# Minibinder design against an ISAs1 family transposase

The starting design is a 63-residue minibinder that rests two helices against an ISAs1 family transposase from Alteromonadales.

Starting design: LPLFSLREFAKAIVKIKELVLRALAEAGDEEAMRAVREALRELKRWMRENLGIDDDDDDDDDQ

Target, possibly one domain of the full protein: MNGLTLLDHISIIREHRQEWKVTHKLPEILFLAITATIAGAEGWDEISDFGEDNIEWLRKFSDYENGIPSYHTIARVFSAMNPKEFQKAFIAWMNDC

Computed backbone of the complex, before any changes:
Amino acid sequence: MNGLTLLDHISIIREHRQEWKVTHKLPEILFLAITATIAGAEGWDEISDFGEDNIEWLRKFSDYENGIPSYHTIARVFSAMNPKEFQKAFIAWMNDC
Amino acid sequence: LPLFSLREFAKAIVKIKELVLRALAEAGDEEAMRAVREALRELKRWMRENLGIDDDDDDDDDQ
């Protein structure tokens, strides 16, 4: 019976995957994670901290209307994202620069 | 603020995907891990072909 509890947790994670689209835009989350990692962040919590410490700079590039997501949200978004869509978002962003 | 290079950007993406693989391993989701690894391989190939990173191994020659 103990294995069923793990499956329940996985199922819950799957259902929460789409809520991030309403609160934080995918390009904003991608830009945050990438710039924080270039600056030396080494985990989801350090990425979120970088965002809060540098939100005025980040807002020069996008609105960040709802602020910086929690580290749980950042990890969940990246874990649920289609890996090929991640590559497409990267290419599209570079073309807009 | 200075613009970062495409190589710095590519390294950041690789590090983020490693964080994703670690989280998926804790959840035991082997199908998702396989998809991320495959996308990472494709991304590295794209970077070699489009950004000129040559470390090269070369060769692939596929001959």
């Amino acid at each position: 019976m103990n294995g069923l509890t793990l499956l329940d947790h996985i199922s819950i994670i799957r259902e929460h995957r789409q809520e991030w689209k309403v609160t934080h835009k995918l390009p904003e989350i991608l830009f945050l994670a990438i710039t924080a990692t270039i600056a030396g962040a080494e985990g989801w919590d350090e990425i979120s901290d970088f965002g809060e410490d540098n939100i005025e700079w980040l807002r020069k590039f996008s609105d960040y209307e709802n602020g910086i997501p929690s580290y749980h949200t950042i990890a969940r978004v990246f874990s649920a994202m289609n890996p090929k869509e991640f590559q497409k978002a990267f290419i599209a962003w570079m073309n807009d620069c | 603020l200075p613009l970062f290079s495409l190589r710095e950007f590519a390294k950041a993406i690789v590090k983020i995907k490693e964080l994703v693989l670690r989280a998926l391993a804790e959840a035991g989701d082997e199908e998702a891990m396989r998809a991320v690894r495959e996308a990472l391989r494709e991304l590295k190939r794209w970077m070699r072909e489009n950004l000129g990173i040559d470390d090269d191994d070369d060769d692939d020659d596929d001959q």

Helix 1 of the binder supplies most of the interface. Its Leu6, Phe9, Ile13 and Ile16 cover a hydrophobic surface that includes target Ile34, Phe78, Phe86, Phe90, Trp93 and Met94, while its Leu19 and Val20 reach target Trp44. Helix 2 lies along target Pro83, Gln87 and Ile91. All structures and binding changes here are computed, and none is confirmed by measurement. Each trial modifies the parent, meaning the best design so far.

Trial 1. Status of Ile16→Leu: predicted affinity falls below the parent's. In helix 1, Ile16 sits against target Ala33, Ile34 and Phe78. Leucine has the same volume with different branching, but the variant cannot be placed reliably on the target, so no contacts are available to explain the loss. The parent stays.

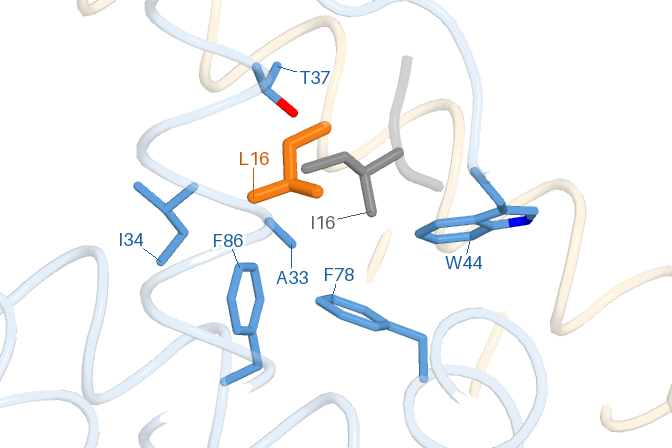
Ile16→Leu, with the old side chain in gray, the new one in orange, and target residues including Ala33, Ile34 and Phe78 in blue. In every panel, a dashed line is a polar contact in that particular model; the discussion ignores those that don't recur across predictions.

Trial 2. As a variant of the parent, Val20→Thr is predicted to be a stronger binder. Valine at this helix 1 position touches target Trp44 and Phe78, whereas threonine keeps only Phe78. Replacing a methyl with a hydroxyl preserves the compact shape and may suit a partly exposed site, though the contacts alone do not explain the gain. Thr20 is carried forward.

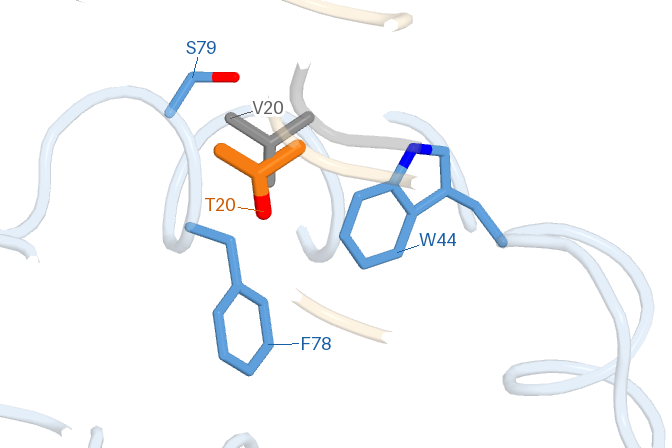
Val20→Thr beside target Trp44, Phe78 and Ser79.

Trial 3. For Glu42→Gly, the prediction is weakened binding relative to the parent. Glu42 in helix 2 forms a salt bridge with target Lys84, while glycine only grazes target Gln87. Binder Lys17 also loses its contact with that glutamine. The missing charge pair and glycine's poor helix propensity are both plausible causes. Glu42 stays.

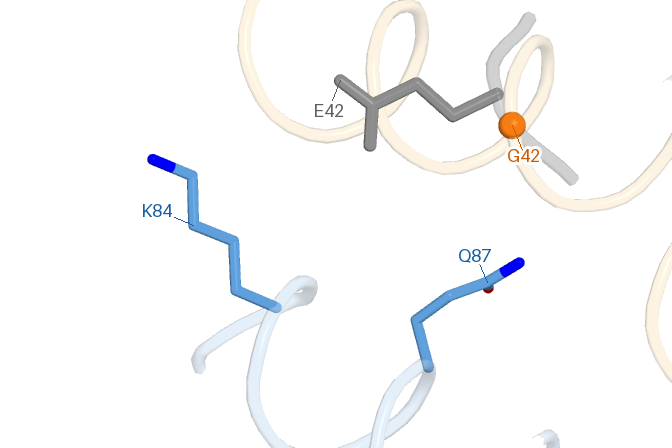
Glu42→Gly with target Lys84 and Gln87.

Trial 4. Status of Leu43→Glu: predicted affinity stays about level with the parent's. The helix 2 leucine hardly reaches target Gln87, whereas glutamate lies against both it and target Phe90. Contacts shift elsewhere too, with binder Phe9 trading target Ile38 for Met94. The cost of a charge near a hydrophobic surface may cancel any better packing. The substitution is not kept.

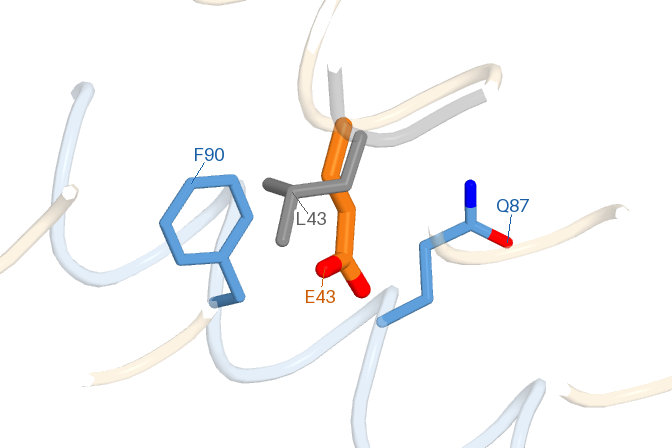
Leu43→Glu with target Gln87 and Phe90.

Trial 5. As a variant of the parent, Leu6→Lys + Ile16→Leu + Ala23→Glu is modelled as a stronger binder. All three lie in helix 1. Binder Leu6 rests on target Trp93 and Met94; lysine instead lies along target Met94 and Cys97 and hydrogen-bonds to their backbone. Leu16 keeps the partners of isoleucine. Ala23 only brushes target Trp44 and Ser79, while glutamate hydrogen-bonds to Trp44 and meets target Ala75. Since Leu16 alone fares worse in trial 1, the new polar contacts probably supply the gain, but neither is tested separately. All three substitutions are carried forward.

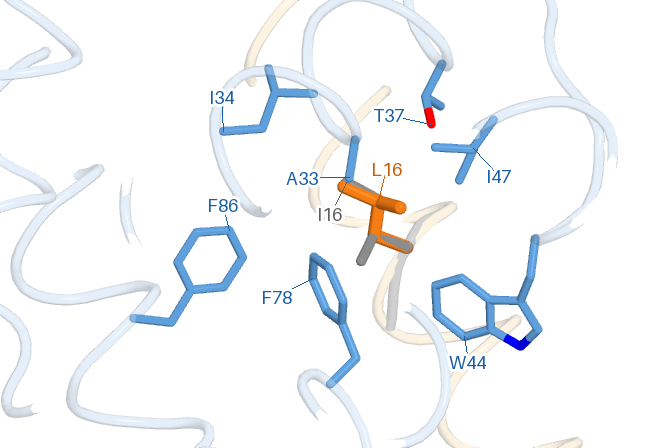
Ile16→Leu among target Ala33, Ile34, Thr37 and Phe78.

Trial 6. For Lys17→Leu, computed binding improves on the parent's. The helix 1 lysine hydrogen-bonds to the backbone of target Pro83 and touches target Gln87. Leucine gives up both to settle against target Phe86, and binder Ala12 and Thr20 gain contact with target Ile38 and Phe78, respectively. A nonpolar side chain likely suits this aromatic neighbour better than a charged one. Leu17 joins the parent.

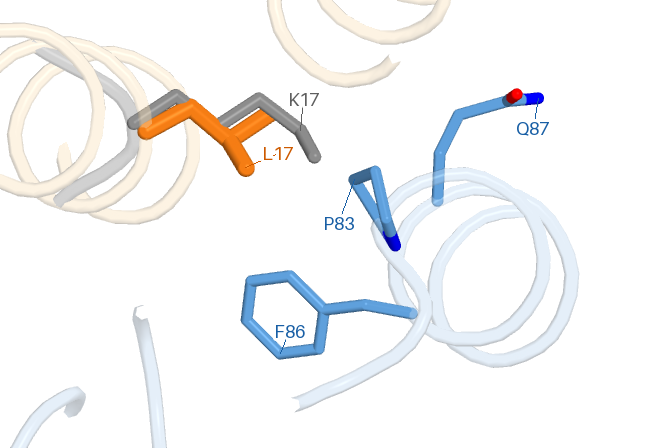
Lys17→Leu with target Pro83, Phe86 and Gln87.

Trial 7. Status of Phe9→Ala: predicted affinity rises above the parent's. From helix 1, the phenyl ring reaches target Leu6, Ile34, Ile38, Phe90 and Trp93. Alanine meets target Phe90, Trp93 and Met94, while binder Phe4 picks up target Trp93 and binder Leu16 picks up target Thr37. Removing the ring may let the helix seat more comfortably, so a well-connected side chain is not necessarily the best fit. Ala9 is carried forward.

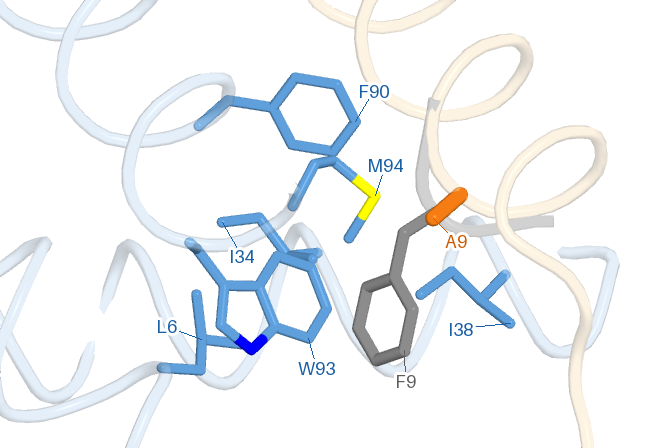
Phe9→Ala among target Ile34, Ile38, Phe90, Trp93 and Met94.

Trial 8. As a variant of the parent, Trp46→Gln is expected to be a weaker binder. The helix 2 tryptophan spans target Ile91 and Met94, but glutamine reaches only Ile91. Binder Ala9 also loses target Met94, amid other shifts along helix 1. A smaller, polar side chain probably covers this hydrophobic patch less well. Trp46 stays.

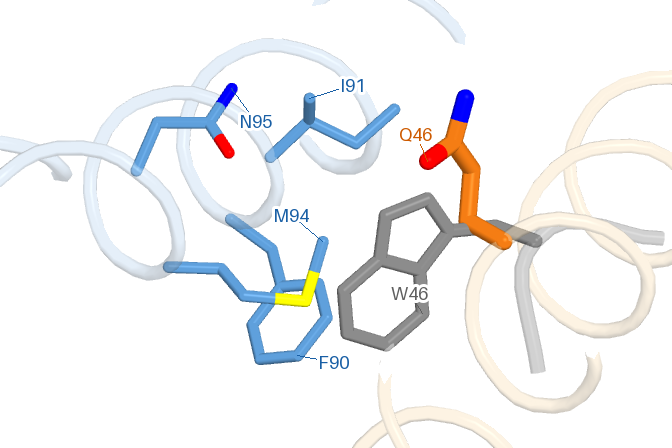
Trp46→Gln with target Phe90, Ile91, Met94 and Asn95.

Trial 9. For Phe4→Tyr + Ala9→Glu + Ala39→Asn, predicted binding is far weaker than the parent's. In the binder's opening loop, Tyr4 keeps target Ile38 but exchanges Trp93 for Thr35. Glu9 hydrogen-bonds to target Trp93 and touches target Leu6, losing Phe90 and Met94. In helix 2, where Ala39 rests on target Pro83, asparagine hydrogen-bonds to that residue's backbone and to target Gln87. Burying a carboxylate at position 9 could outweigh the new hydrogen bonds, although no substitution is isolated. None is kept.

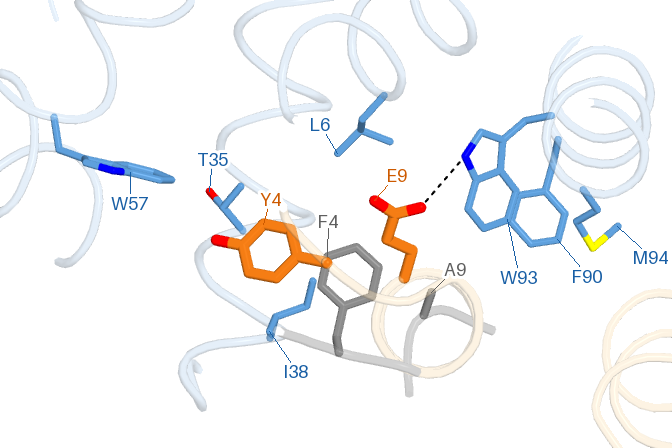
Ala9→Glu and Phe4→Tyr with target Leu6, Thr35, Ile38 and Trp93.

Trial 10. Status of Ala10→Glu + Leu16→Met + Glu42→Asp: predicted affinity drops far below the parent's. Ala10 in helix 1 sits against target Phe90, which glutamate only skims. Met16 keeps the partners of leucine, and Asp42 remains at the fringe of target Lys84 and Gln87. Binder Glu23 also loses its packing against target Trp44. The charge at position 10 or the more flexible methionine may be responsible, but the trial cannot separate them. The parent stays.

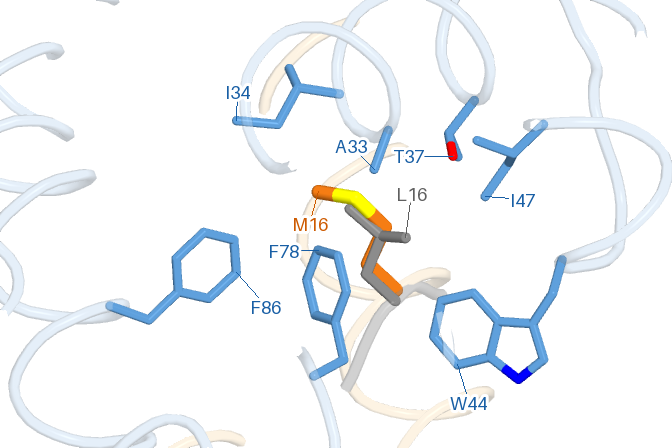
Leu16→Met among target Ala33, Ile34, Thr37 and Phe78.

Trial 11. As a variant of the parent, Ala35→Glu is predicted to bind about equally well. Both residues touch target Pro83 from helix 2, and the added carboxylate can probably point into solvent. Ala35 stays.

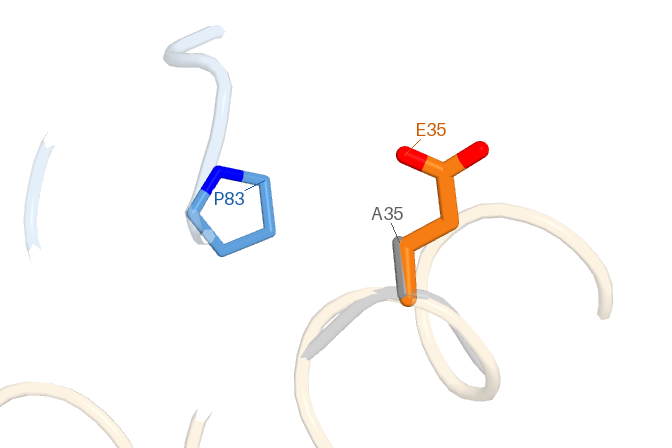
Ala35→Glu beside target Pro83.

Trial 12. For Glu8→Arg, computed binding is essentially unchanged from the parent's. The helix 1 glutamate makes only glancing contact with target Ile38, while arginine hydrogen-bonds to its backbone. Such a bond may earn little where water competes for the same groups. Glu8 stays.

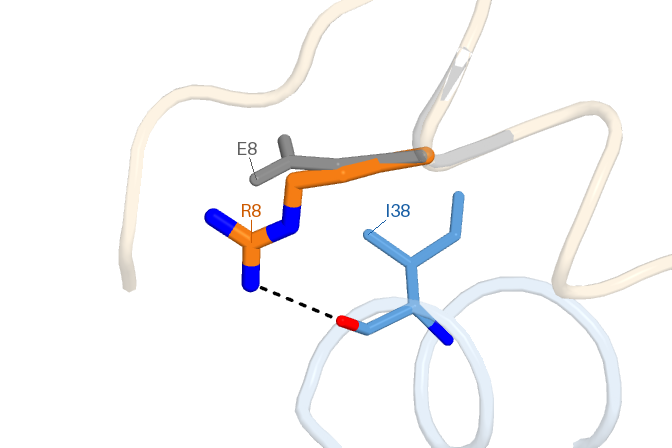
Glu8→Arg beside target Ile38.

Trial 13. Status of Leu17→Ile: predicted affinity is lower than the parent's. Both isomers contact target Phe86, but binder Ala35 loses target Pro83. Branching next to the backbone may alter how the two helices sit. Leu17 stays.

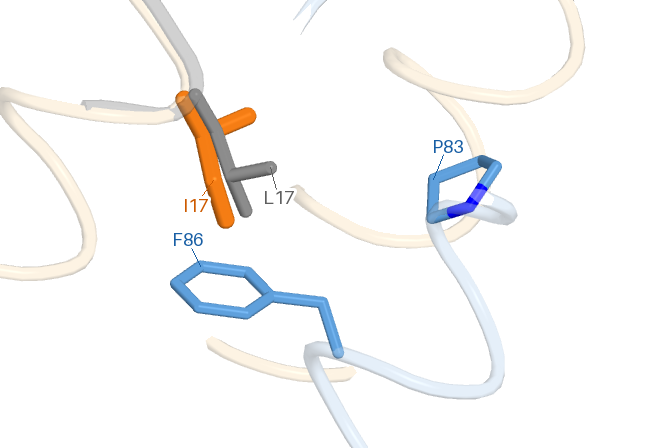
Leu17→Ile with target Pro83 and Phe86.

Trial 14. As a variant of the parent, Leu24→Phe is modelled as a weaker binder. Either residue meets target Ser79 from helix 1. Elsewhere, binder Leu16 gains target Phe86 and binder Ala35 loses target Pro83. The ring finds no new partner, and its bulk may nudge the binder out of place. Leu24 stays.

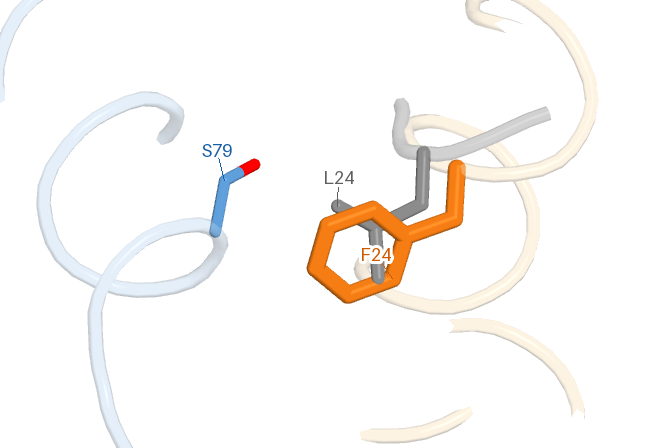
Leu24→Phe beside target Ser79.

Trial 15. For Glu42→Asp, predicted binding roughly matches the parent's. In this parent, Glu42 only just reaches target Lys84 and Gln87, and the shorter aspartate keeps a faint contact with Gln87. This tolerance suggests that the large loss in trial 10 depends on the other substitutions there. Glu42 stays.

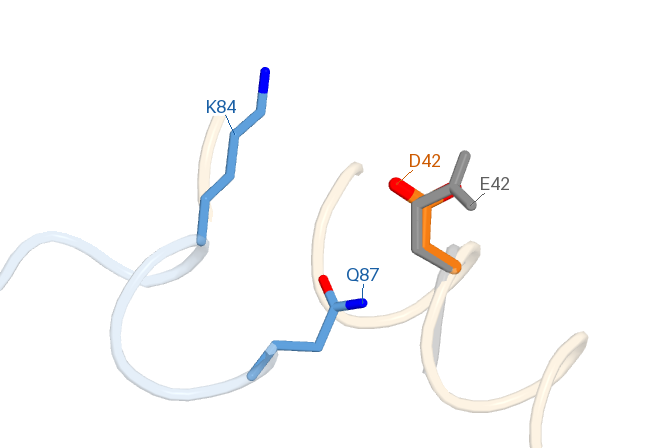
Glu42→Asp with target Lys84 and Gln87.

Trial 16. Status of Leu19→Met: the parent's predicted affinity is about retained. Both side chains lie against target Gly43 and Trp44 from helix 1, suggesting that this site accepts either shape of medium-sized nonpolar residue. Leu19 stays.

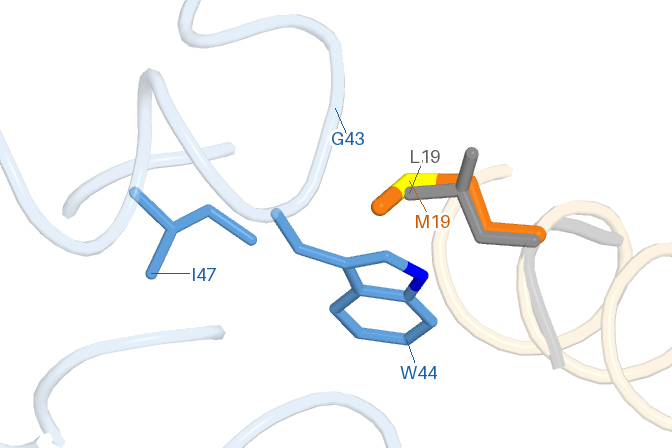
Leu19→Met with target Gly43, Trp44 and Ile47.

Trial 17. As a variant of the parent, Thr20→Tyr is predicted to be a far weaker binder. Threonine touches only target Phe78. Tyrosine extends to target Met81 and Pro83 and hydrogen-bonds to the backbone of Phe78 and Met81. However, binder Phe4, Ala9 and Ile13 lose target Trp93, Phe90 and Phe86, respectively. The large ring seems to win local contacts by displacing helix 1 from its aromatic partners. Thr20 stays.

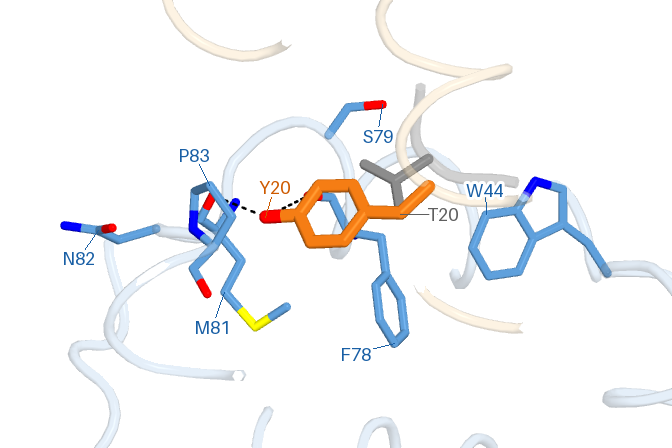
Thr20→Tyr among target Trp44, Phe78, Met81 and Pro83.

Trial 18. For Leu17→Val, the prediction is weaker binding than the parent's. Valine still meets target Phe86, and binder Leu43 gains target Gln87, but binder Ala35 again loses target Pro83. Together with trial 13, this suggests that the site prefers leucine to β-branched residues. Leu17 stays.

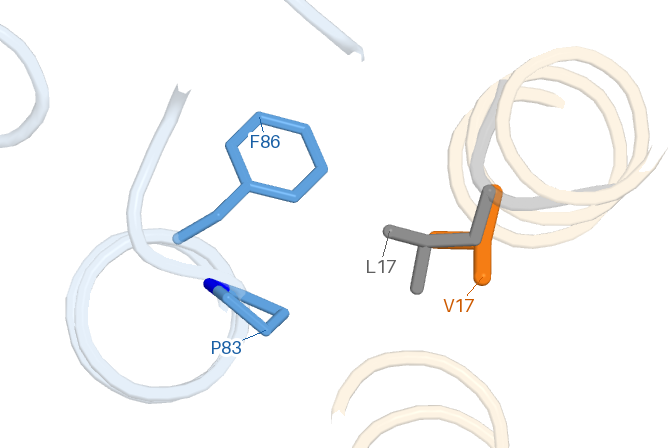
Leu17→Val with target Pro83 and Phe86.

The best design overall comes from trial 7 and carries Leu6→Lys + Phe9→Ala + Ile16→Leu + Lys17→Leu + Val20→Thr + Ala23→Glu. It is predicted to bind far better than the starting design, with a confidently modelled interface.

Final design: LPLFSKREAAKAIVKLLELTLRELAEAGDEEAMRAVREALRELKRWMRENLGIDDDDDDDDDQ

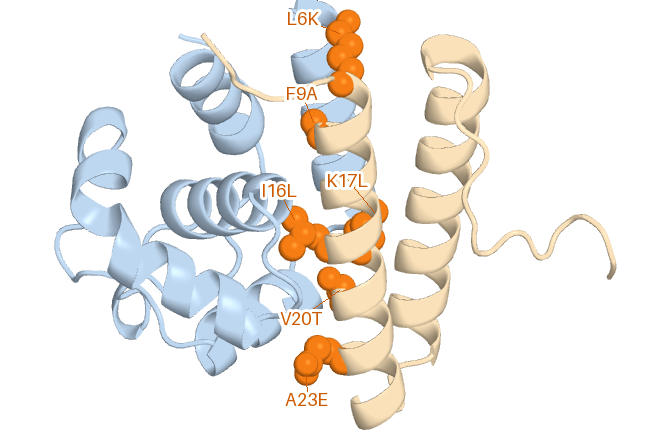
The final complex, with the target in pale blue, the binder in pale orange, and side chains that differ from the start as orange spheres.

The predictions favor a largely nonpolar helix 1 face over target Ile34, Phe78, Phe86, Phe90 and Trp93. On the binder, that means small residues at positions 9 and 20 (alanine and threonine), aliphatic residues at 13 and 16, leucine at 17 and 24, and leucine or methionine at 19. Binder Lys6 and Glu23 add hydrogen bonds at either end of this face, though they and Leu16 are supported only as a set. On helix 2, the predictions favor tryptophan at 46, covering target Ile91 and Met94, and an acidic residue over glycine at 42. Binder positions 8, 35 and 43 tolerate the charged replacements tried.

The predictions disfavor aromatic bulk at binder positions 9, 20 and 24, β-branched replacements for Leu17 and, less certainly, acidic residues at 9 and 10. Extra hydrogen bonds are not expected to help when they come at the cost of the hydrophobic fit.